# Designing a minibinder for an AA1-like protein

The target was an AA1-like domain-containing protein from *Cryomyces minteri*.

Target sequence: MRLAALASSTLFTLATAAPVLEKRFVEETPWHLTKFFAFTAAPGPDGVSAISFHFCDTNAGIEVETECSRTLPPGSGRSPVDPDTYYPCKNATVRFQFKGCREELQGFFQARRVGPPGLDVVTAFGSANTTLQIVESDAGTKAWSKSIDVPITALIA

Starting binder: EVELRATNVRKAETPDRVQEVLDLEEGLRLIVFVRRPASPDEEVPGNVFVKRGSIERMYNVEVRFNRDGSVTLSSGDERVIVRPP

Predicted structure:
Amino acid sequence: MRLAALASSTLFTLATAAPVLEKRFVEETPWHLTKFFAFTAAPGPDGVSAISFHFCDTNAGIEVETECSRTLPPGSGRSPVDPDTYYPCKNATVRFQFKGCREELQGFFQARRVGPPGLDVVTAFGSANTTLQIVESDAGTKAWSKSIDVPITALIA
Amino acid sequence: EVELRATNVRKAETPDRVQEVLDLEEGLRLIVFVRRPASPDEEVPGNVFVKRGSIERMYNVEVRFNRDGSVTLSSGDERVIVRPP
């Protein structure tokens, strides 16, 4: 007789459903950034600092693709971003933060995606340390990569 | 293979997405996203966000919104059906 087991099984099934889902389903795909470019112009009246890249979230049912960029006025002589600020992309449901480049060809990249109006119930956060190609010149410092994969590290609903 | 019952279901749409939020017992929440399916009962690629307290995971799944109001989530050999209240 399994009547007590059926009642316990119902509660037990609910308690175990999340672990089953976690172990049985294909995990999310990292975000793909392409044509990444960050330039910090040297001091001077004509230098323009900028950052740009293409953002692609290929996770099924999500599928967001947009351009992300920021360009400073000429003569700023500083990084195109504040490392603690999220900037909106062309599709404003995607925002990015770039912590800058290091001599070790590392950059810490963060992004978040907020659902479109009417569906804004999940915010995904991704972060990556990445290797960038660094080119220094009298004009400034360029960091670039053909592609960067950004794993999703947190979700808030 | 696994059957669940939602205690609350909320649906939302944009021109290109369909979302269902399924609240289950014990604080478990599923949020299902697909691009708009071509027809009812079509199995399409989608995503499920699974929240249980502070644990949150996102999975790629095949999604079917069944005519009886239930939702089938599948991946490989695994199948989960979530029935409406």

Every structure and binding verdict here came from computation, not experiment.

## Design 1: P45S + E78D

P45S + E78D made the binder less likely to bind, by the model, than the starting design, which remained the reference. Binder Glu78 had formed a salt bridge with target Arg24, while Pro45 only grazed the target. Aspartate keeps the charge with less reach, but no reliable pose emerged to show which mutation mattered.

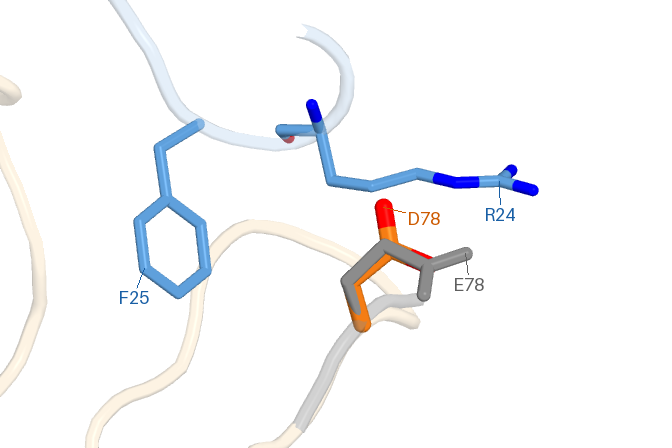
E78D overlaid on the reference pose near target Arg24 and Phe25, with the old side chain gray, the new one orange and the target blue. These views use one predicted model apiece and draw its polar contacts as dashes; only those that persist from model to model count as bonds in the text.

## Design 2: R10M + R17H + V50K + S75D

With R10M + R17H + V50K + S75D, predicted binding became less likely, and the reference stood. Binder Arg17 had hydrogen-bonded to the target backbone from Gly61 to Glu63, Val50 had touched target Leu21, and Ser75 target Phe25. Shortening the arginine or placing charges beside hydrophobic residues may have hurt, though the new pose was uncertain.

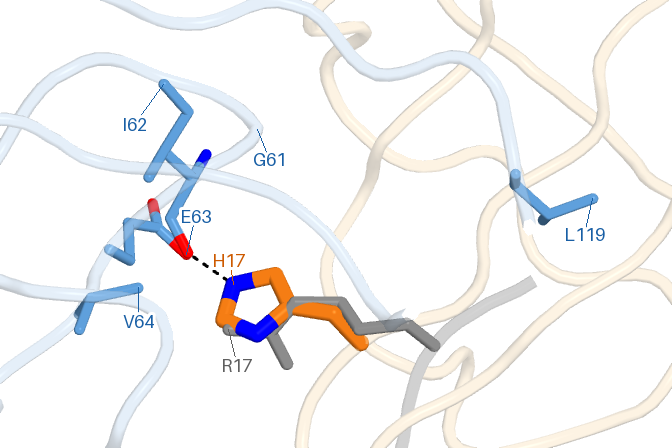
R17H beside target Gly61, Ile62 and Glu63.

## Design 3: E56L

The model judged E56L less likely to bind, and it was set aside. Binder Glu56, on the sixth strand, had rested against target Leu155. Leucine would seem a suitable neighbor, but the complex could not be placed reliably, so the contacts left this result unexplained.

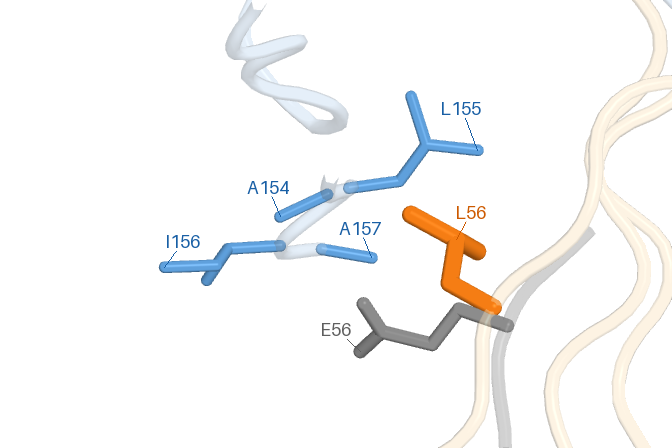
E56L overlaid on the reference pose near target Leu155 and Ile156.

## Design 4: F33V

F33V was more likely to bind, by the model, and became the reference. On the binder's fourth strand, Phe33 had touched target Gly61, Ile62 and Val122; valine kept only Ile62, which binder Arg17 now also contacted. A smaller, strand-favoring side chain may have let the surfaces settle together better.

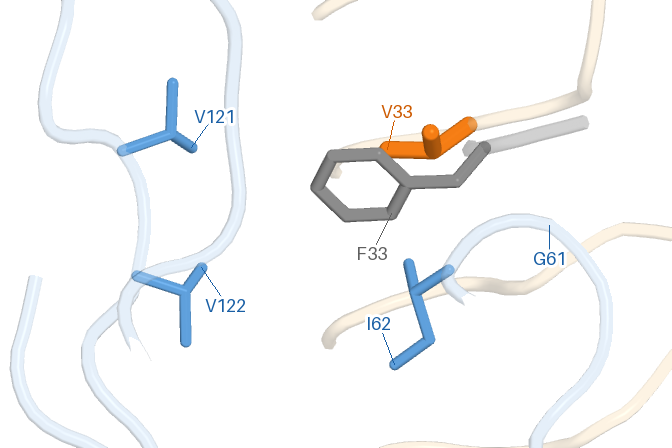
F33V beside target Gly61, Ile62 and Val122.

## Design 5: E1W + V50F

E1W + V50F made binding far less likely in the model and was discarded. Binder Glu1 had no lasting target contact, whereas Val50 lay against target Leu21. A ring might have crowded that spot, but without a dependable pose neither mutation could be singled out.

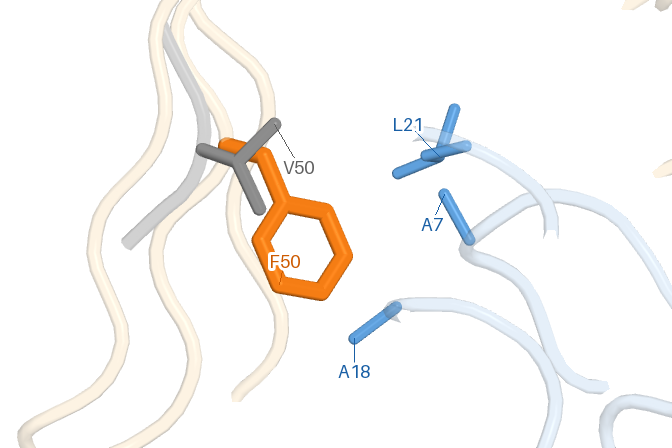
V50F near target Ala18 and Leu21.

## Design 6: L73I

L73I left the predicted likelihood of binding about the same, so the reference kept leucine. Either side chain on the binder's seventh strand met target Phe25, suggesting that this contact tolerated a change in branching.

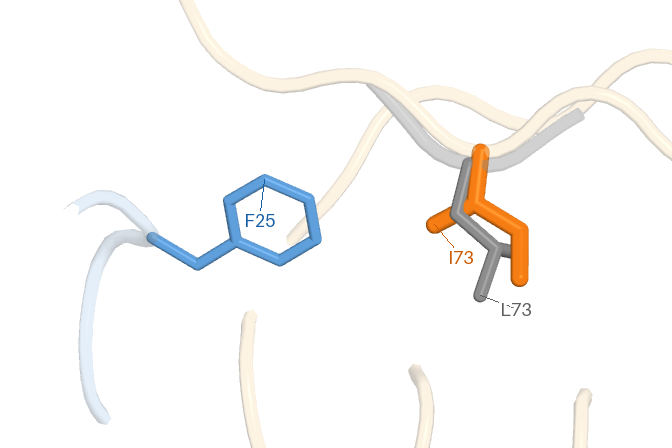
L73I beside target Phe25.

## Design 7: G46W + S75F

The G46W + S75F design was far less likely to bind, by the model, and was dropped. Binder Gly46 had skimmed target Ala60 and Gly61, and Ser75 had adjoined target Phe25. Large rings may not have fitted where such small residues sat, although no trustworthy pose confirmed this.

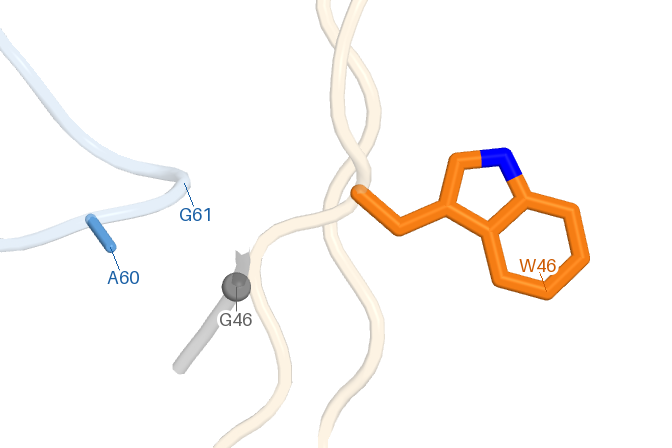
G46W overlaid on the reference pose near target Ala60 and Gly61.

## Design 8: E1L + R17K + L28E + V34I

E1L + R17K + L28E + V34I lowered the modelled chance of binding and was not kept. Binder Arg17 had hydrogen-bonded to the backbone of target Gly61 and Glu63 and touched Ile62; lysine, with fewer hydrogen-bond donors, held only Gly61. Binder Glu28 gained backbone hydrogen bonds to target Ala17 and Ala18, but these apparently did not offset the losses. Leu1 and Ile34 made no steady contact.

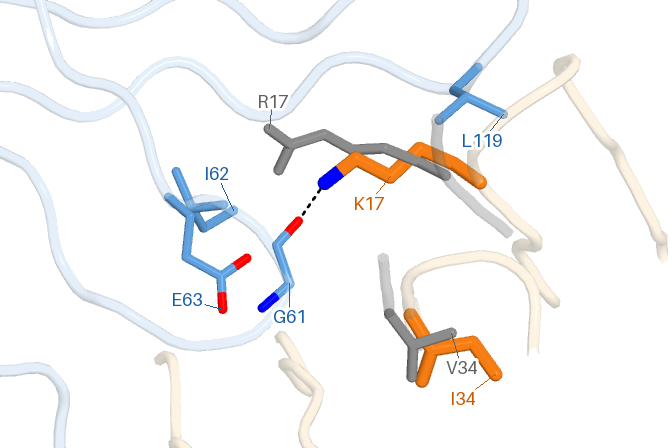
R17K + V34I near target Gly61, Ile62 and Glu63.

## Design 9: V48W + L73F

For V48W + L73F, the model found binding less likely, leaving the reference unchanged. Binder Trp48 reached target Leu21 and Phe25, where valine had only brushed Phe25, but Phe73 largely lost leucine's contact with that ring. The added bulk may have shifted the fit, since binder Arg17 also left target Ile62.

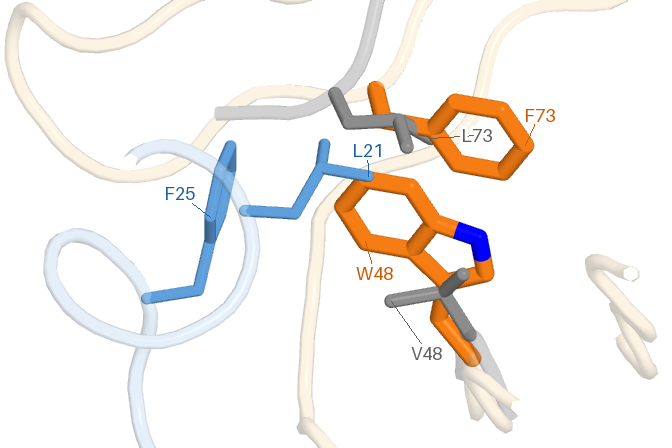
V48W + L73F beside target Leu21 and Phe25.

## Design 10: N47S + E56L

N47S + E56L was far more likely to bind, by the model, and took over as the reference. Binder Ser47 preserved asparagine's hydrogen bonds to the backbone of target Ala60. Leu56 gave up glutamate's hydrogen bonds to the target backbone and lay against Leu155, Ile156 and Ala157, a plausible hydrophobic match. Yet E56L alone had fared worse in design 3, so any benefit seemed to depend on Ser47, Val33 or both.

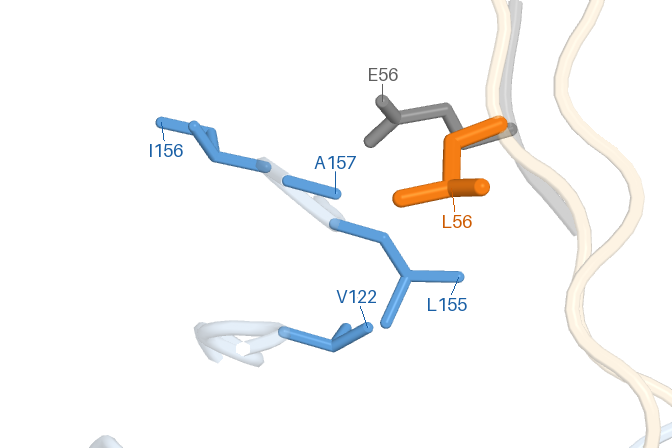
E56L beside target Val122, Leu155, Ile156 and Ala157.

## Design 11: T14S + D23E + E26P + S39K

Predicted binding became more likely with T14S + D23E + E26P + S39K, and this set was carried forward. Binder Ser14 loosened threonine's contact with target Pro117, while the other positions had no steady contact before or after. The effect may have been indirect: binder Leu56 now reached target Val122, but the contacts did not clearly explain the gain.

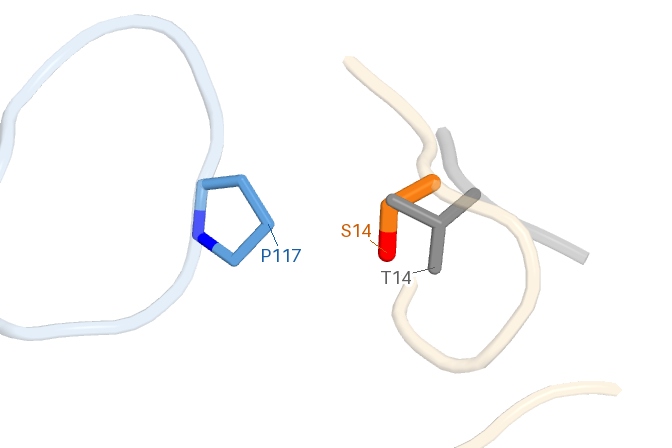
T14S beside target Pro117.

## Design 12: E25Q + E78W

E25Q + E78W raised the modelled likelihood of binding and became the reference. On the binder's last strand, Trp78 traded glutamate's salt bridge with target Arg24 for contact along Lys23, Arg24 and Phe25, plus a hydrogen bond to the Leu21 backbone. A broad indole ring plausibly suited this loop, although binder position 25 also changed, losing its contact with target Leu14.

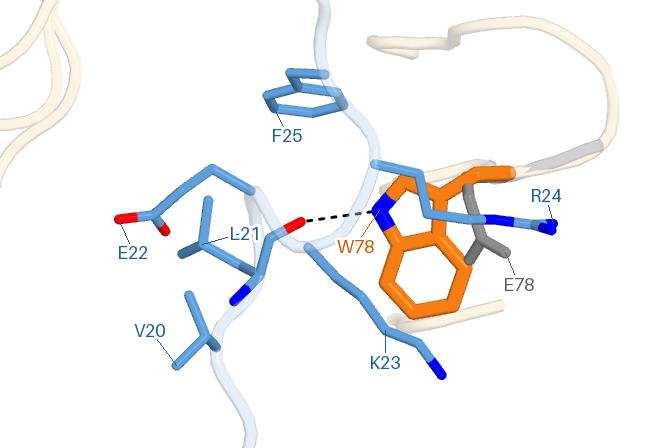
E78W beside target Leu21, Lys23, Arg24 and Phe25.

## Design 13: E13S + V33F

By the model, E13S + V33F was far less likely to bind, and it was rejected. The binder adopted a different pose, with Phe33 against target Val122 and Ala157 instead of valine's partner, Ile62. Binder position 13 lost only a faint contact with target Pro116. Together with design 4, this suggested that phenylalanine was too bulky at 33.

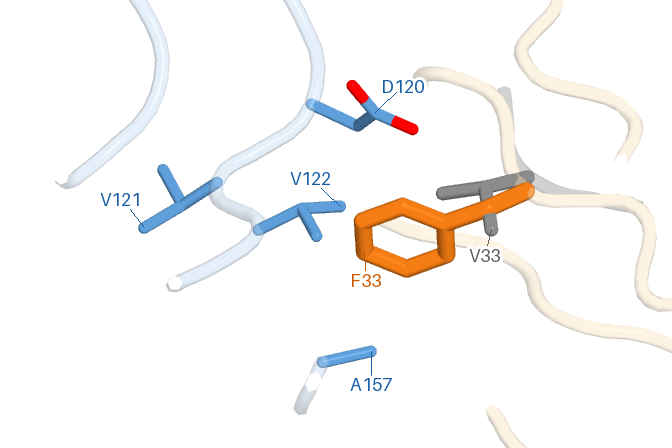
V33F near target Val122 and Ala157, with the old binder overlaid on the new pose.

## Design 14: I31H + F49Y + Y59E + W78E

I31H + F49Y + Y59E + W78E left the binder far less likely to bind in the model, and the reference stayed. In an altered pose, binder His31 lost isoleucine's contact with target Asp120, and Tyr49 kept target Leu155 but not Val114 or Val122. Replacing the binder's rings at 59 and 78 with glutamate removed their contacts with target Phe25. Any of these losses could have contributed.

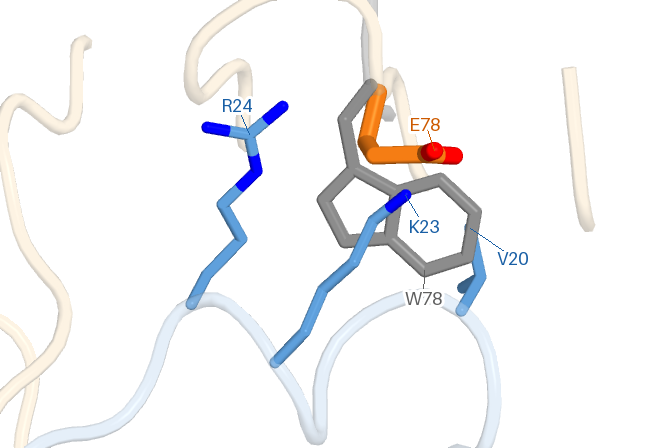
W78E near target Val20, Lys23 and Arg24, with the old binder overlaid on the new pose.

## Design 15: L56F + W78D

L56F + W78D was predicted to be less likely to bind and was not adopted. Binder Phe56 retained leucine's contacts and added target Ala157. Binder Asp78 formed a salt bridge with target Arg24 but lost tryptophan's hold on Leu21, Lys23 and Phe25. That loss seemed the likelier cause, though neither mutation was tested alone.

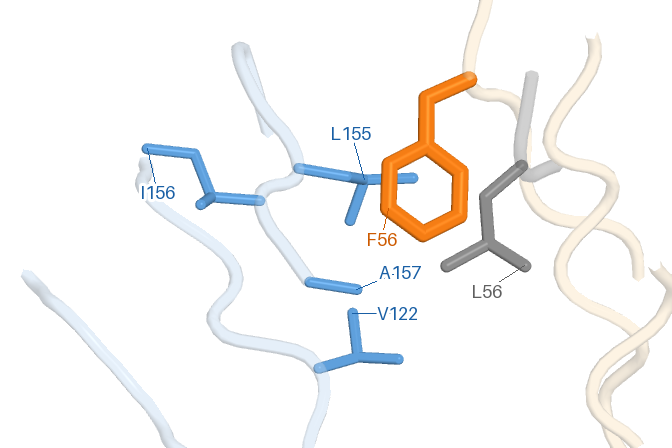
L56F beside target Val122, Leu155, Ile156 and Ala157.

## Design 16: I31M + F49L + Y59K + N60R

The model rated I31M + F49L + Y59K + N60R far less likely to bind, so the reference held. Binder Tyr59 had lain along target Glu22, Phe25, Val26 and Glu27, while Asn60 had hydrogen-bonded to target Val26, Glu27, Asn59 and Ala60. Positive charges near the glutamates may not have replaced that close fit. The substitutions at binder 31 and 49 also altered contacting residues, and no reliable pose separated the effects.

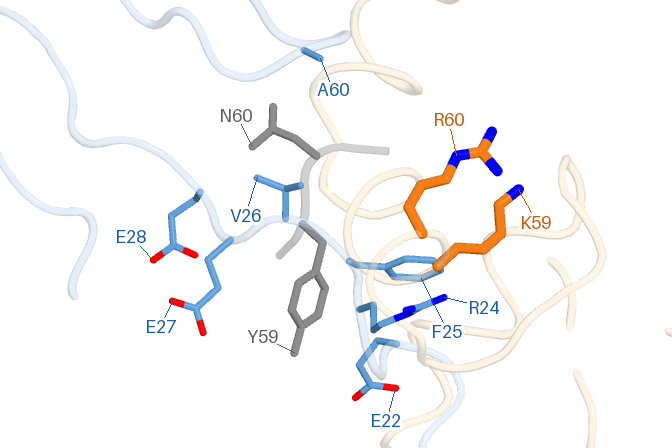
Y59K + N60R overlaid on the reference pose near target Glu22, Phe25, Val26 and Glu27.

## The resulting binder

Design 12 was the best overall and, by the model, far more likely to bind than the start, with a confidently predicted interface. It carried T14S + D23E + E25Q + E26P + F33V + S39K + N47S + E56L + E78W.

Final sequence: EVELRATNVRKAESPDRVQEVLELQPGLRLIVVVRRPAKPDEEVPGSVFVKRGSILRMYNVEVRFNRDGSVTLSSGDWRVIVRPP

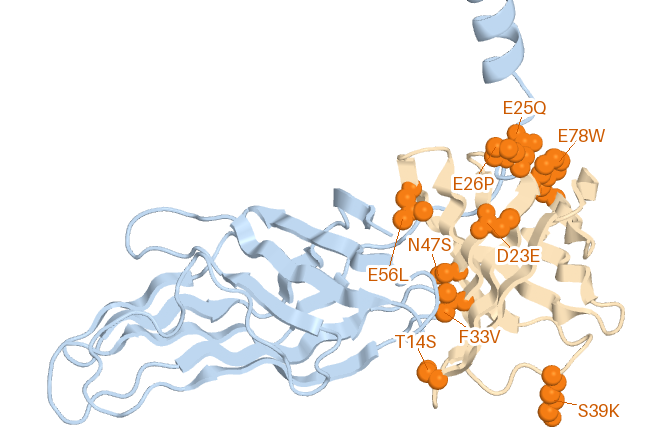
The final complex, with the target pale blue, the binder pale orange and side chains changed from the start as orange spheres.

## What this target wanted

The predictions favored aromatic cover for the target loop around Phe25, supplied by binder Tyr59 and Trp78 and supported by Val48, Val61 and Val80. Against the target's hydrophobic patch at Val114, Val122 and Leu155, they favored binder Phe49 and Leu56, the latter in company with Ser47 and Val33. Near the target stretch from Asn59 to Glu63, they favored a compact valine at binder 33, with Arg17, Ser47 and Asn60 hydrogen-bonding to the backbone.

Changes to avoid, judging mostly from combined mutations, were large rings at binder 33, 46, 48, 50, 73 or 75, shorter side chains at 17, and charged replacements for Tyr59, Asn60 or Trp78.